# Lecture Notes: Mutations at a Minibinder Interface on an F-box/LRR-repeat Protein

The target was an F-box/LRR-repeat protein from Stephania cephalantha, possibly one domain of it.

Target sequence: MSCLRSINLSRSRFLSHTGLSNLVVNCQYLVEIDLSGVTKLTDLGALAISKASNLEKLWLAVCRLITDVGIGYIADGCRKLKLIDLRWCLGVGDLGVGLIAVKCEEIRSLYLSYVNVSLIFAQTLSLSC

Starting binder sequence: RRVTLYLDARDDDGKTHKFRADTYVEGGEIKVEVYPSEPVSPKLFEEVRRLALALARLFLGRR

The two are predicted to dock like this:
């Protein structure tokens, strides 16, 4: 358990935020977590993920209950993040993507299909940089 | 440093198209290369390119 670096929990129907928190705390070397299709995962689950400070790759495709708030938690805690998959995260938009950009300085890949990102927001934010 | 973006965009007919945008810094300049998954109108291509460039500036230019 303590040596576990990669966990695939995709499409898990019974994963609670408490169970996820215990997993993350007990697996301090986690680098990759796949939570695609965990459709009941909420921002409380995102808070649990935020404790995985060594996380580099996170798949959240079709996690429809995650919002910009949850993405903010992840961005604050997962500073080593290099890949994030947000496809079909309908509650995530410009603010969440912006928080990842500001806080996750090692990002190399983003999957943003069906994420609410606008050209106006991206242009406005890029001018402030 | 390099950021790959996977985006989608809807054309005037309401059809959604997928894109990969490779963004990187070369010679101190931010570069963007956009690859549609299928042929798209020049209008849609340029809209996606502008979005990808703005995102690239956000992710690569914050220093």
């Amino acid at each position: 358990m303590s040596c576990l670096r990669s966990i695939n929990l995709s499409r898990s129907r019974f994963l609670s935020h408490t169970g996820l928190s215990n997993l993350v705390v007990n697996c301090q070397y986690l680098v990759e977590i796949d939570l695609s299709g965990v459709t009941k995962l909420t921002d409380l689950g995102a808070l649990a993920i935020s404790k995985a400070s060594n996380l580099e790759k996170l798949w959240l495709a079709v996690c429809r209950l995650i919002t910009d708030v949850g993405i903010g938690y992840i961005a604050d805690g997962c500073r080593k993040l290099k890949l994030i998959d947000l496809r079909w995260c309908l509650g995530v938009g410009d603010l969440g993507v912006g928080l990842i950009a500001v806080k996750c300085e090692e990002i190399r890949s983003l999957y943003l299909s069906y994420v609410n990102v606008s050209l106006i927001f991206a242009q406005t934010l890029s001018l402030s940089c | 440093r390099r950021v790959t973006l996977y985006l989608d965009a809807r054309d005037d007919d309401g059809k959604t198209h997928k894109f990969r945008a490779d963004t990187y810094v070369e010679g101190g300049e931010i570069k963007v290369e956009v690859y549609p998954s299928e042929p798209v109108s020049p209008k849609l291509f340029e809209e996606v390119r502008r979005l990808a460039l703005a995102l690239a500036r956000l992710f690569l230019g914050r220093r």

Every structure below was modelled, and every verdict on binding came from a computed prediction about the interface; nothing was measured.

## Trial 1: R2→S

The first mutation was R2→S, near the start of the binder's first strand. In the starting design, the long, charged R2 only grazed target residues I107 and R108.

Annotation for R2→S: predicted to be about affinity-neutral. The best design so far therefore kept R2.

The new S2 grazed the same two target residues. A likely reason is that the arginine's length and charge were doing little here, so a small polar side chain cost little.

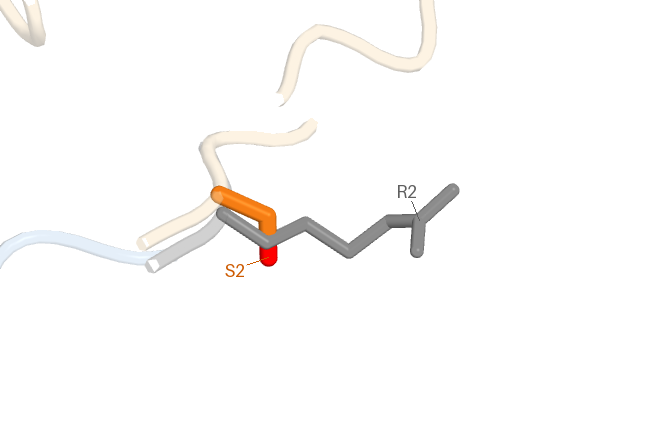
Close-up of R2→S, with the old side chain in gray and the new one in orange; target residues are drawn in blue in these close-ups, but none is close enough to appear here. Here and below, any dashes link polar atoms that lie close in one sampled model; the description keeps to bonds found in a majority of the models.

## Trial 2: R62→H

This mutation sat at the other end of the binder, in the loop that follows its helix. R62 had no steady contact with the target.

Re: R62→H on this binder, the prediction was that it would bind the target about as well as the best design so far. R62 stayed.

In the model, H62 packed against the target's C129. That was a new contact with no predicted benefit, perhaps because a single touch at the edge of an interface adds little.

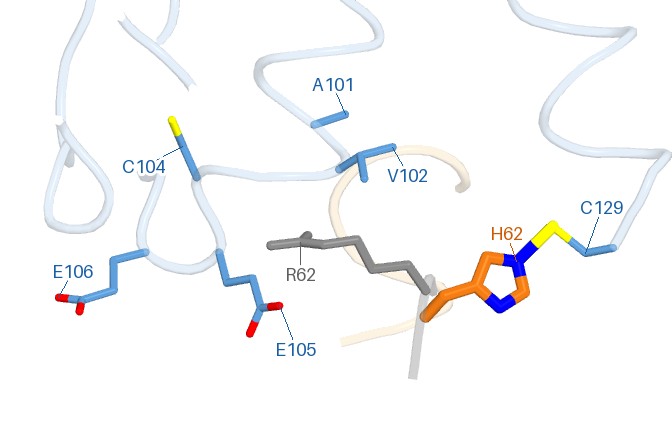
Close-up of R62→H, with target residues A101, V102, C104, E105, E106 and C129 drawn.

## Trial 3: K18→E

K18 lay on the binder's second strand and made no steady contact with the target. The mutation K18→E swapped a positive side chain for a negative one.

If the binder took on K18→E, its engagement with the target would likely be enhanced, and by a large margin. The mutation was carried forward, so the best design so far now had E18.

E18 formed a hydrogen bond to the target's Y114. Glutamate and tyrosine can pair well in this way, which probably accounts for at least part of the predicted gain.

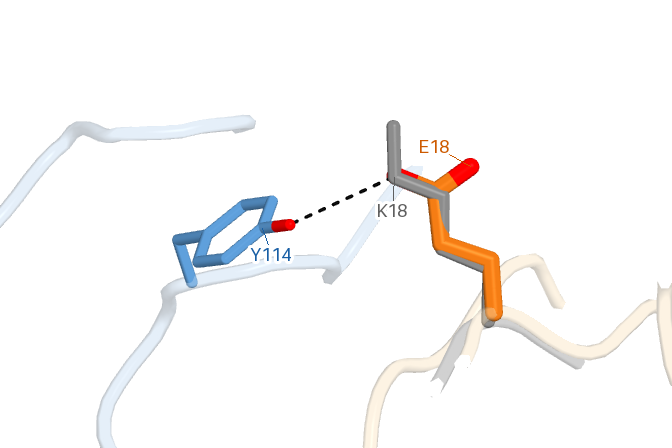
Close-up of K18→E, with target residue Y114 drawn.

## Trial 4: L51→A

L51 sat on the binder's helix, where it packed against the target's L119, one greasy side chain against another. The mutation L51→A cut it down to a single methyl group.

In silico, L51→A should lower affinity for the target. L51 was kept.

A51 had no steady contact with the target. Alanine is hydrophobic too, so the likely problem was size: it was too small to replace leucine's packing on L119.

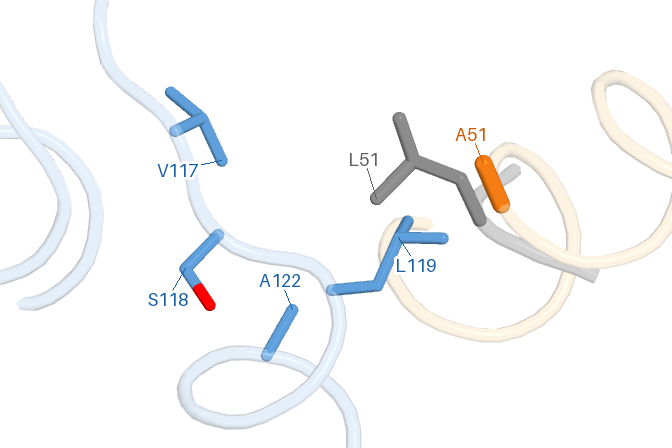
Close-up of L51→A, with target residues V117, S118, L119 and A122 drawn.

## Trial 5: Y6→H

Y6 lay in the middle of the binder's first strand. Its backbone paired with the backbones of the target's L110, L112 and S113, while its side chain packed on Y111. The mutation was Y6→H.

So, the Y6→H variant versus the best design so far: they were predicted to bind about the same. Y6 stayed.

H6 kept the backbone pairing and the packing on Y111, and its backbone gained a further hydrogen bond to S113. Strand pairing runs through the backbone, so it could plausibly survive a change of side chain.

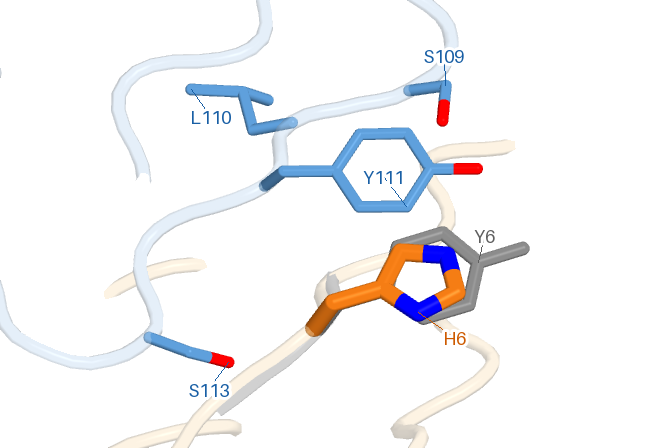
Close-up of Y6→H, with target residues S109, L110, Y111 and S113 drawn.

## Trial 6: L55→T

L55, on the binder's helix, packed against the target's A122. The mutation L55→T put a shorter, more polar side chain there.

Annotation for L55→T: affinity-reducing, by prediction. The leucine was retained.

T55 made no steady contact with the target. Threonine offers less greasy surface than leucine, which probably suited it poorly to a hydrophobic neighbor such as A122.

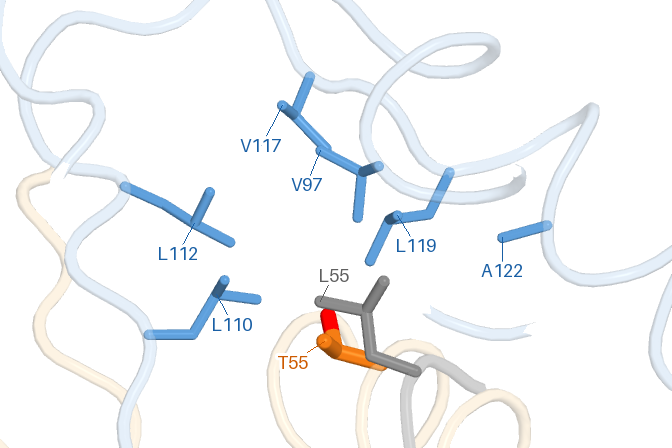
Close-up of L55→T, with target residues V97, L110, L112, V117, L119 and A122 drawn.

## Trial 7: A54→P

A54 was the helix residue just before L55, and it packed on the target's A122 and Q123. The mutation was A54→P.

Re: A54→P on this binder, the variant was predicted to bind the target more loosely. A54 was kept.

P54 still packed on Q123 but no longer on A122. Proline fits poorly within a helix, so a disturbance of the helix itself may have added to the lost contact.

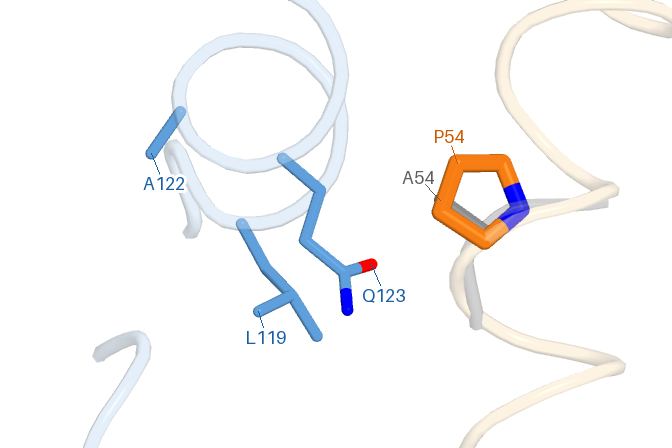
Close-up of A54→P, with target residues L119, A122 and Q123 drawn.

## Trial 8: F59→K

F59, further along the helix, had the broadest set of side-chain contacts in the binder. It packed on the target's V97, I100, A101, I107 and L110, all of them hydrophobic. The mutation was F59→K.

If the binder took on F59→K, its engagement with the target would likely be badly impaired. F59 remained in the best design so far.

The model could not place this variant on the target with any confidence, so no new contacts can be read from it. The likely reason is that lysine brought a positive charge into a greasy pocket that had held an aromatic ring.

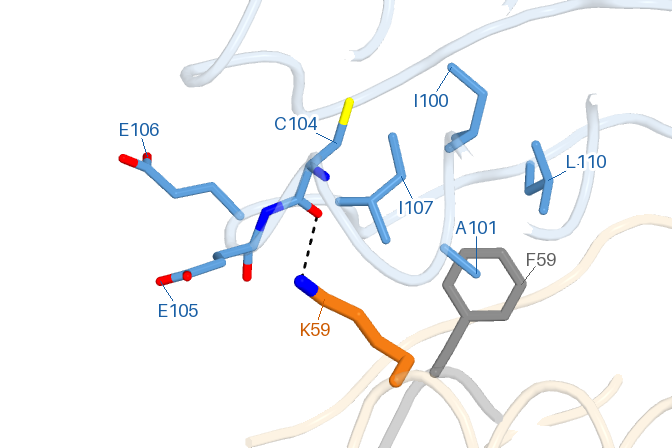
Close-up of F59→K, with target residues I100, A101, C104, E105, E106, I107 and L110 drawn.

## Trial 9: A9→R

A9 sat on the binder's first strand and had no steady contact with the target. The mutation A9→R replaced a small side chain with a long, charged one.

In silico, A9→R should raise affinity for the target. It was carried forward, and the best design so far now had both E18 and R9.

The side chain of R9 made a hydrogen bond to the backbone of the target's V117. Arginine has the reach and the polar groups for such a bond, and alanine has neither, which probably explains the gain.

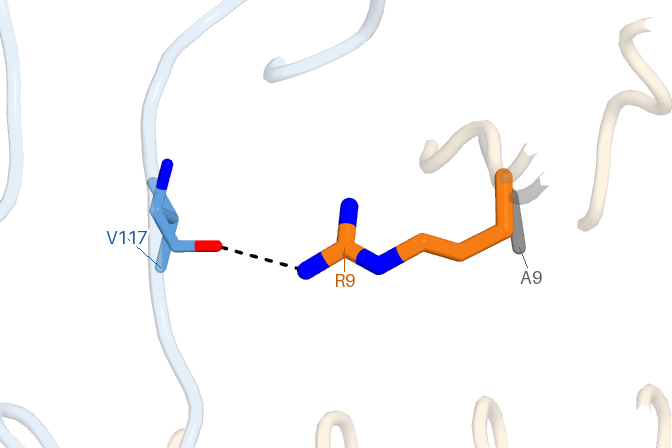
Close-up of A9→R, with target residue V117 drawn.

## Trial 10: R62→H

The mutation R62→H was tried again, now alongside E18 and R9. In this version of the binder, R62 grazed the target's C129.

So, the R62→H variant versus the best design so far: they were again predicted to bind about the same. R62 stayed.

H62 had no steady contact this time. The side chain of R1, at the binder's other end, also lost its hydrogen bonds to the backbones of the target's E105 and I107. The contacts alone would suggest some cost, so they do not explain the flat result.

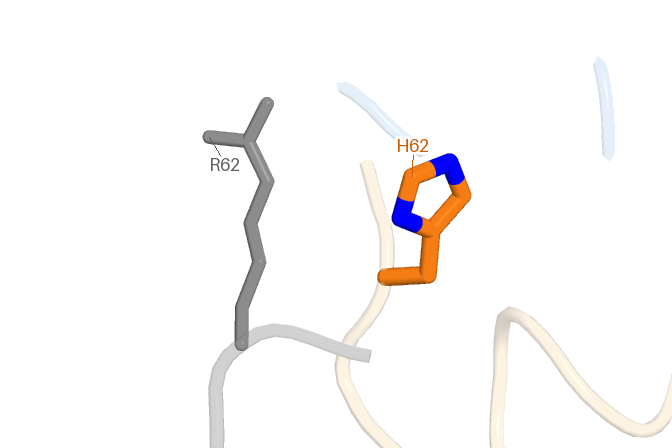
Close-up of R62→H, with the old binder laid onto the new pose; no target residue is close enough to be drawn.

## Trial 11: T16→S

T16, on the binder's second strand, packed on the target's Y114, the residue that E18 also engaged. The mutation T16→S removed one methyl group.

Annotation for T16→S: affinity-enhancing, by prediction. It was carried forward, so S16 joined E18 and R9.

S16 only grazed Y114, but E18 now packed on that tyrosine, and the backbone of Y6 gained a hydrogen bond to the target's S113. Perhaps the smaller serine left more room for E18 against Y114.

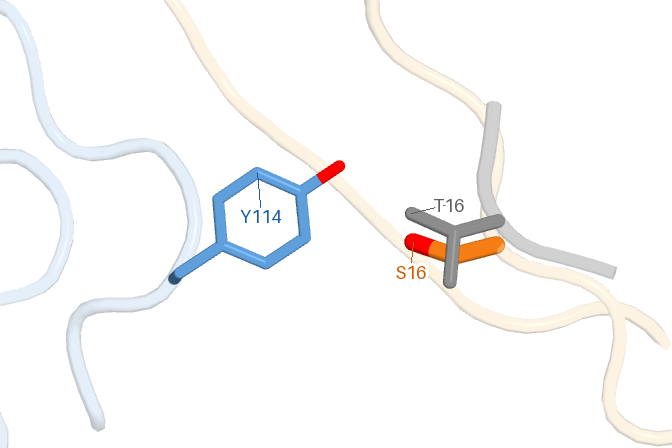
Close-up of T16→S, with target residue Y114 drawn.

## Trial 12: R9→H/R63→W

Two mutations came together here. R9 made the hydrogen bond to V117's backbone. R63, in the loop at the binder's end, made one to the backbone of the target's A101 and packed on E105.

Re: R9→H/R63→W on this binder, the pair was predicted to bind the target more loosely. Both arginines stayed.

H9 had no steady contact, and W63 only grazed V102 and C129. Both arginine hydrogen bonds were gone, which is a plausible cause, but this trial cannot divide the loss between the two mutations.

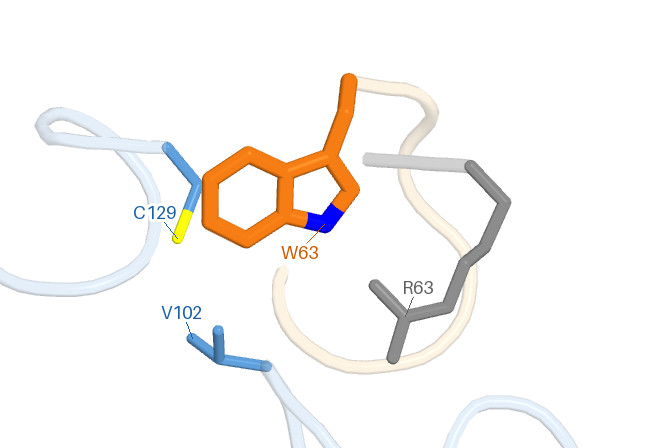
Close-up of R63→W, with the old binder laid onto the new pose and target residues V102 and C129 drawn.

## Trial 13: R62→L

In the best design so far, R62 packed on the target's C129. The mutation R62→L exchanged its charge for a greasy side chain.

If the binder took on R62→L, its engagement with the target would likely be preserved, more or less. R62 was kept.

L62 merely grazed C129, and R50, on the helix, lost its packing on the target's L119. Like histidine before it, leucine changed little here, which suggests that position 62 was not sensitive to side-chain type.

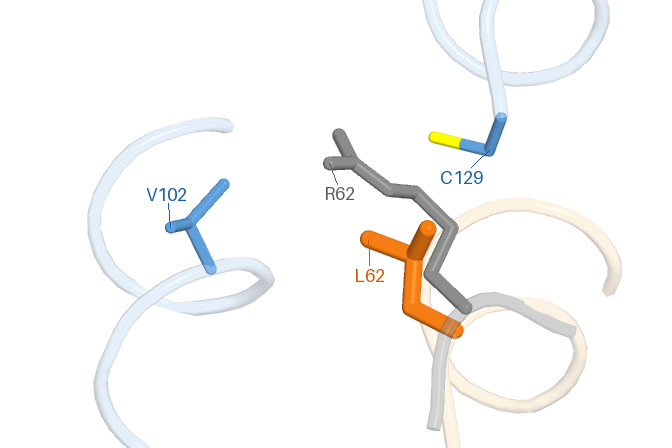
Close-up of R62→L, with target residues V102 and C129 drawn.

## Trial 14: S16→D/R50→L

This pair joined the second strand and the helix. S16 grazed the target's Y114, while R50 packed on L119.

In silico, S16→D/R50→L should not noticeably alter affinity for the target. Neither mutation was adopted.

D16 packed on Y114, and L50 packed on L119 as the arginine had. R1 lost its hydrogen bond to the backbone of I107. The main contacts were kept or slightly improved, which fits a flat result, although opposing effects of the two mutations could also have cancelled out.

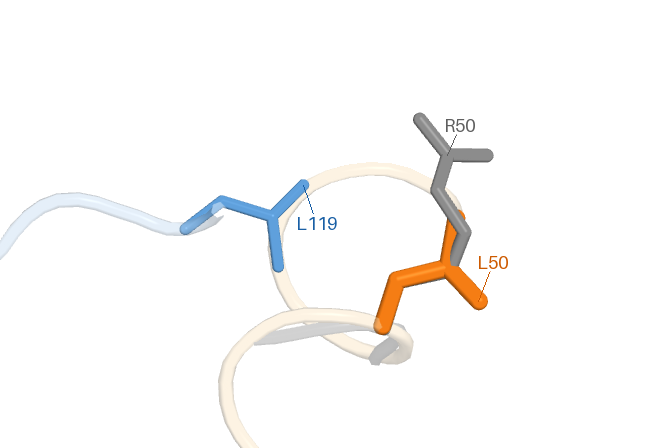
Close-up of R50→L, with target residue L119 drawn.

## Trial 15: Y6→L

Position 6 came up again, this time as Y6→L. Y6 paired through its backbone with L110, L112 and S113, made a further backbone hydrogen bond to S113, and packed its side chain on Y111.

So, the Y6→L variant versus the best design so far: they were predicted to bind about the same. Y6 stayed.

L6 kept the strand pairing and the packing on Y111 but lost the extra bond to S113. Elsewhere, L58 gained packing on the target's S126, while E18 lost its hydrogen bond to Y114. As with histidine, the preserved strand pairing probably mattered more than the side chain.

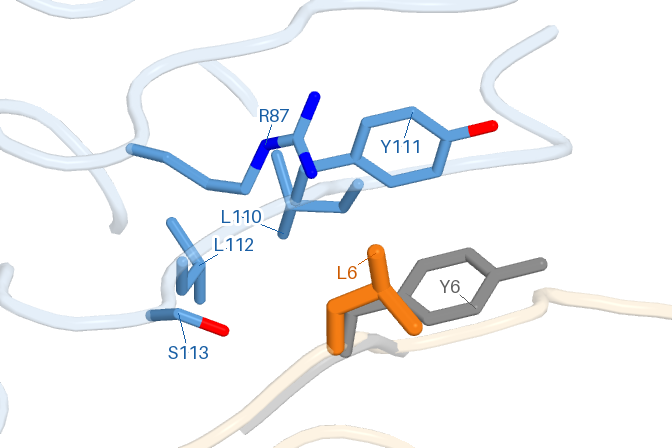
Close-up of Y6→L, with target residues R87, L110, Y111, L112 and S113 drawn.

## Trial 16: F59→T/R63→E

F59 still filled its pocket of V97, I100, A101, I107 and L110. R63 still bonded to the backbone of A101 and packed on E105. Here both were changed, to threonine and glutamate.

Annotation for F59→T/R63→E: about affinity-neutral, by prediction. The best design so far kept F59 and R63.

T59 packed only on A101 and I107, and E63 had no steady contact. Y6's backbone bond to S113 and A54's packing on Q123 were also lost. So many losses do not explain a flat result. Threonine is at least uncharged, which may be why it fared better than lysine at this position.

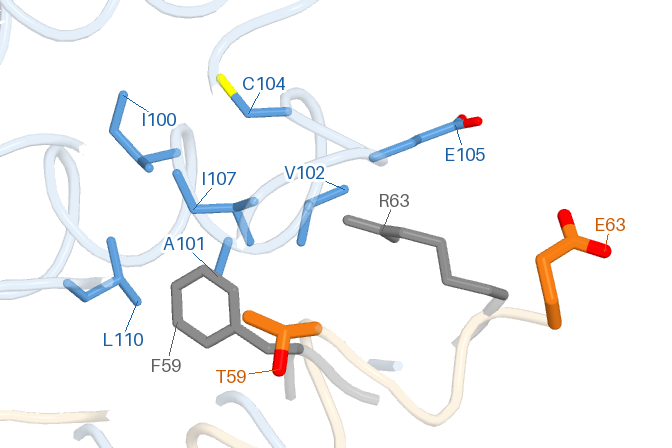
Close-up of F59→T/R63→E, with target residues I100, A101, V102, C104, E105, I107 and L110 drawn.

## Trial 17: R2→S/D8→S

R2→S returned, now paired with D8→S. R2 grazed I107 and R108, while D8 packed on S113 and Y114, and its side chain bonded to the backbone of Y114.

Re: R2→S/D8→S on this binder, the pair was predicted to bind the target more tightly. Both mutations were carried forward, joining R9, S16 and E18.

The listed contacts were unchanged: S2 grazed the same residues, and S8 kept both its packing and its bond to Y114's backbone. They do not explain the gain. R2→S alone had looked neutral in the starting design, which hints at D8→S, but the rest of the binder had changed since then and the credit remains unsettled.

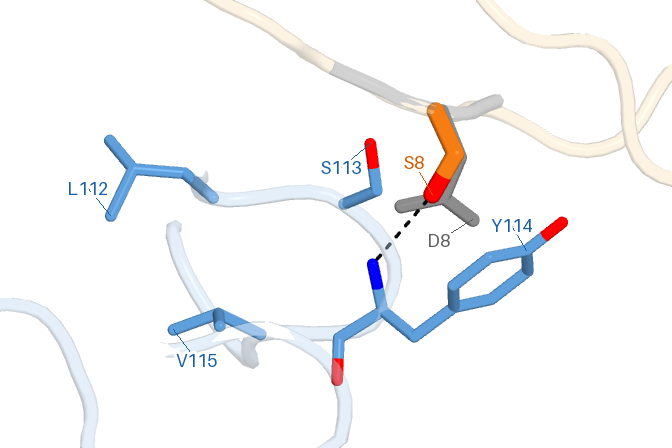
Close-up of D8→S, with target residues L112, S113, Y114 and V115 drawn.

## Trial 18: R9→I

R9 still held its hydrogen bond to the backbone of V117. The mutation R9→I replaced it with a greasy, branched side chain.

If the binder took on R9→I, its engagement with the target would likely be severely impaired. R9 was kept.

I9 had no steady contact with the target. Isoleucine's side chain cannot form hydrogen bonds, so losing the bond to V117 is the likeliest reason, though the contacts do not show why the predicted drop was so large.

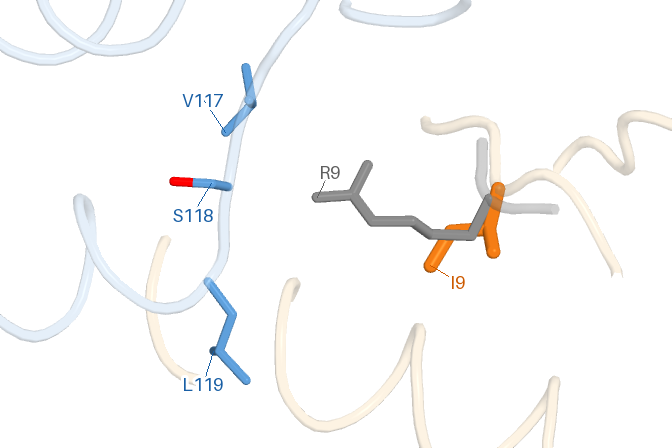
Close-up of R9→I, with target residues V117, S118 and L119 drawn.

## The final design

The overall best was the design that came out of trial 17. It differed from the starting binder by R2→S, D8→S, A9→R, T16→S and K18→E, and it was predicted to bind far better than the start, with a confidently modelled interface.

Final binder sequence: RSVTLYLSRRDDDGKSHEFRADTYVEGGEIKVEVYPSEPVSPKLFEEVRRLALALARLFLGRR

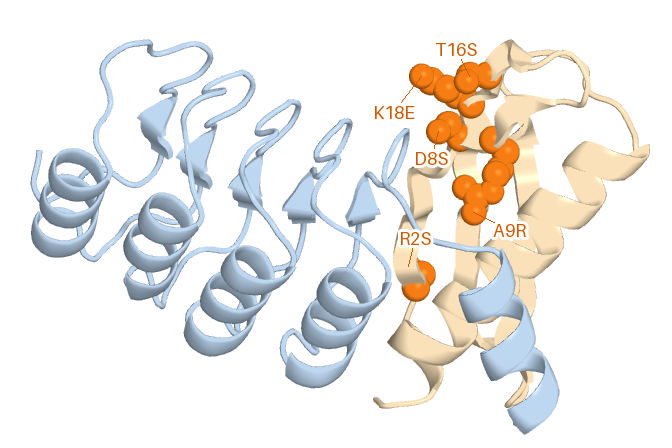
The whole final complex, with the target in pale blue, the binder in pale orange, and the side chains that differ from the start shown as orange spheres.

## What this target wants from a binder

The predictions favored a binder that meets this target in two ways: a strand that pairs with it, and a helix that packs greasy side chains against it.

The first strand ran along the target's R108 to S113, with T4 and Y6 pairing through their backbones. At position 6, tyrosine, histidine and leucine were all predicted to perform about equally, so what the site seemed to need was the strand itself and some side chain resting on Y111. V3, L5 and L7 packed on I107, L110 and L112, but they were never varied.

At the end of that strand, polar side chains did well. Position 9 favored arginine, which reached V117's backbone; isoleucine was predicted to be far worse, and histidine appeared only in a losing pair. At position 8, serine could make the same bond to Y114's backbone as aspartate, and it belonged to a pair that was predicted to help.

Y114 was the focus of the second strand. Glutamate at position 18 brought a large predicted gain, though its hydrogen bond later vanished in the Y6→L model without a predicted cost. Serine at position 16 was favored over threonine, while aspartate there was tested only alongside R50→L, with no clear change.

On the helix, the predictions favored leucine at positions 51 and 55, and small alanine rather than proline at position 54. The support for L51 came from an early trial, and its contact with L119 was not among those listed for the final model. F59 filled the pocket formed by V97, I100, A101, I107 and L110. A lysine there should be avoided; threonine was tolerated in a pair with R63→E, so the aromatic ring may not be strictly required.

The edges asked for less. Histidine and leucine at position 62 changed little, and serine at position 2 was neutral on its own. Position 63 was tested only in pairs, so its value remains open. For a new binder, the predictions favor keeping the strand pairing and the helix's greasy face, placing polar side chains where they can reach Y114 and V117's backbone, and keeping charge out of the F59 pocket.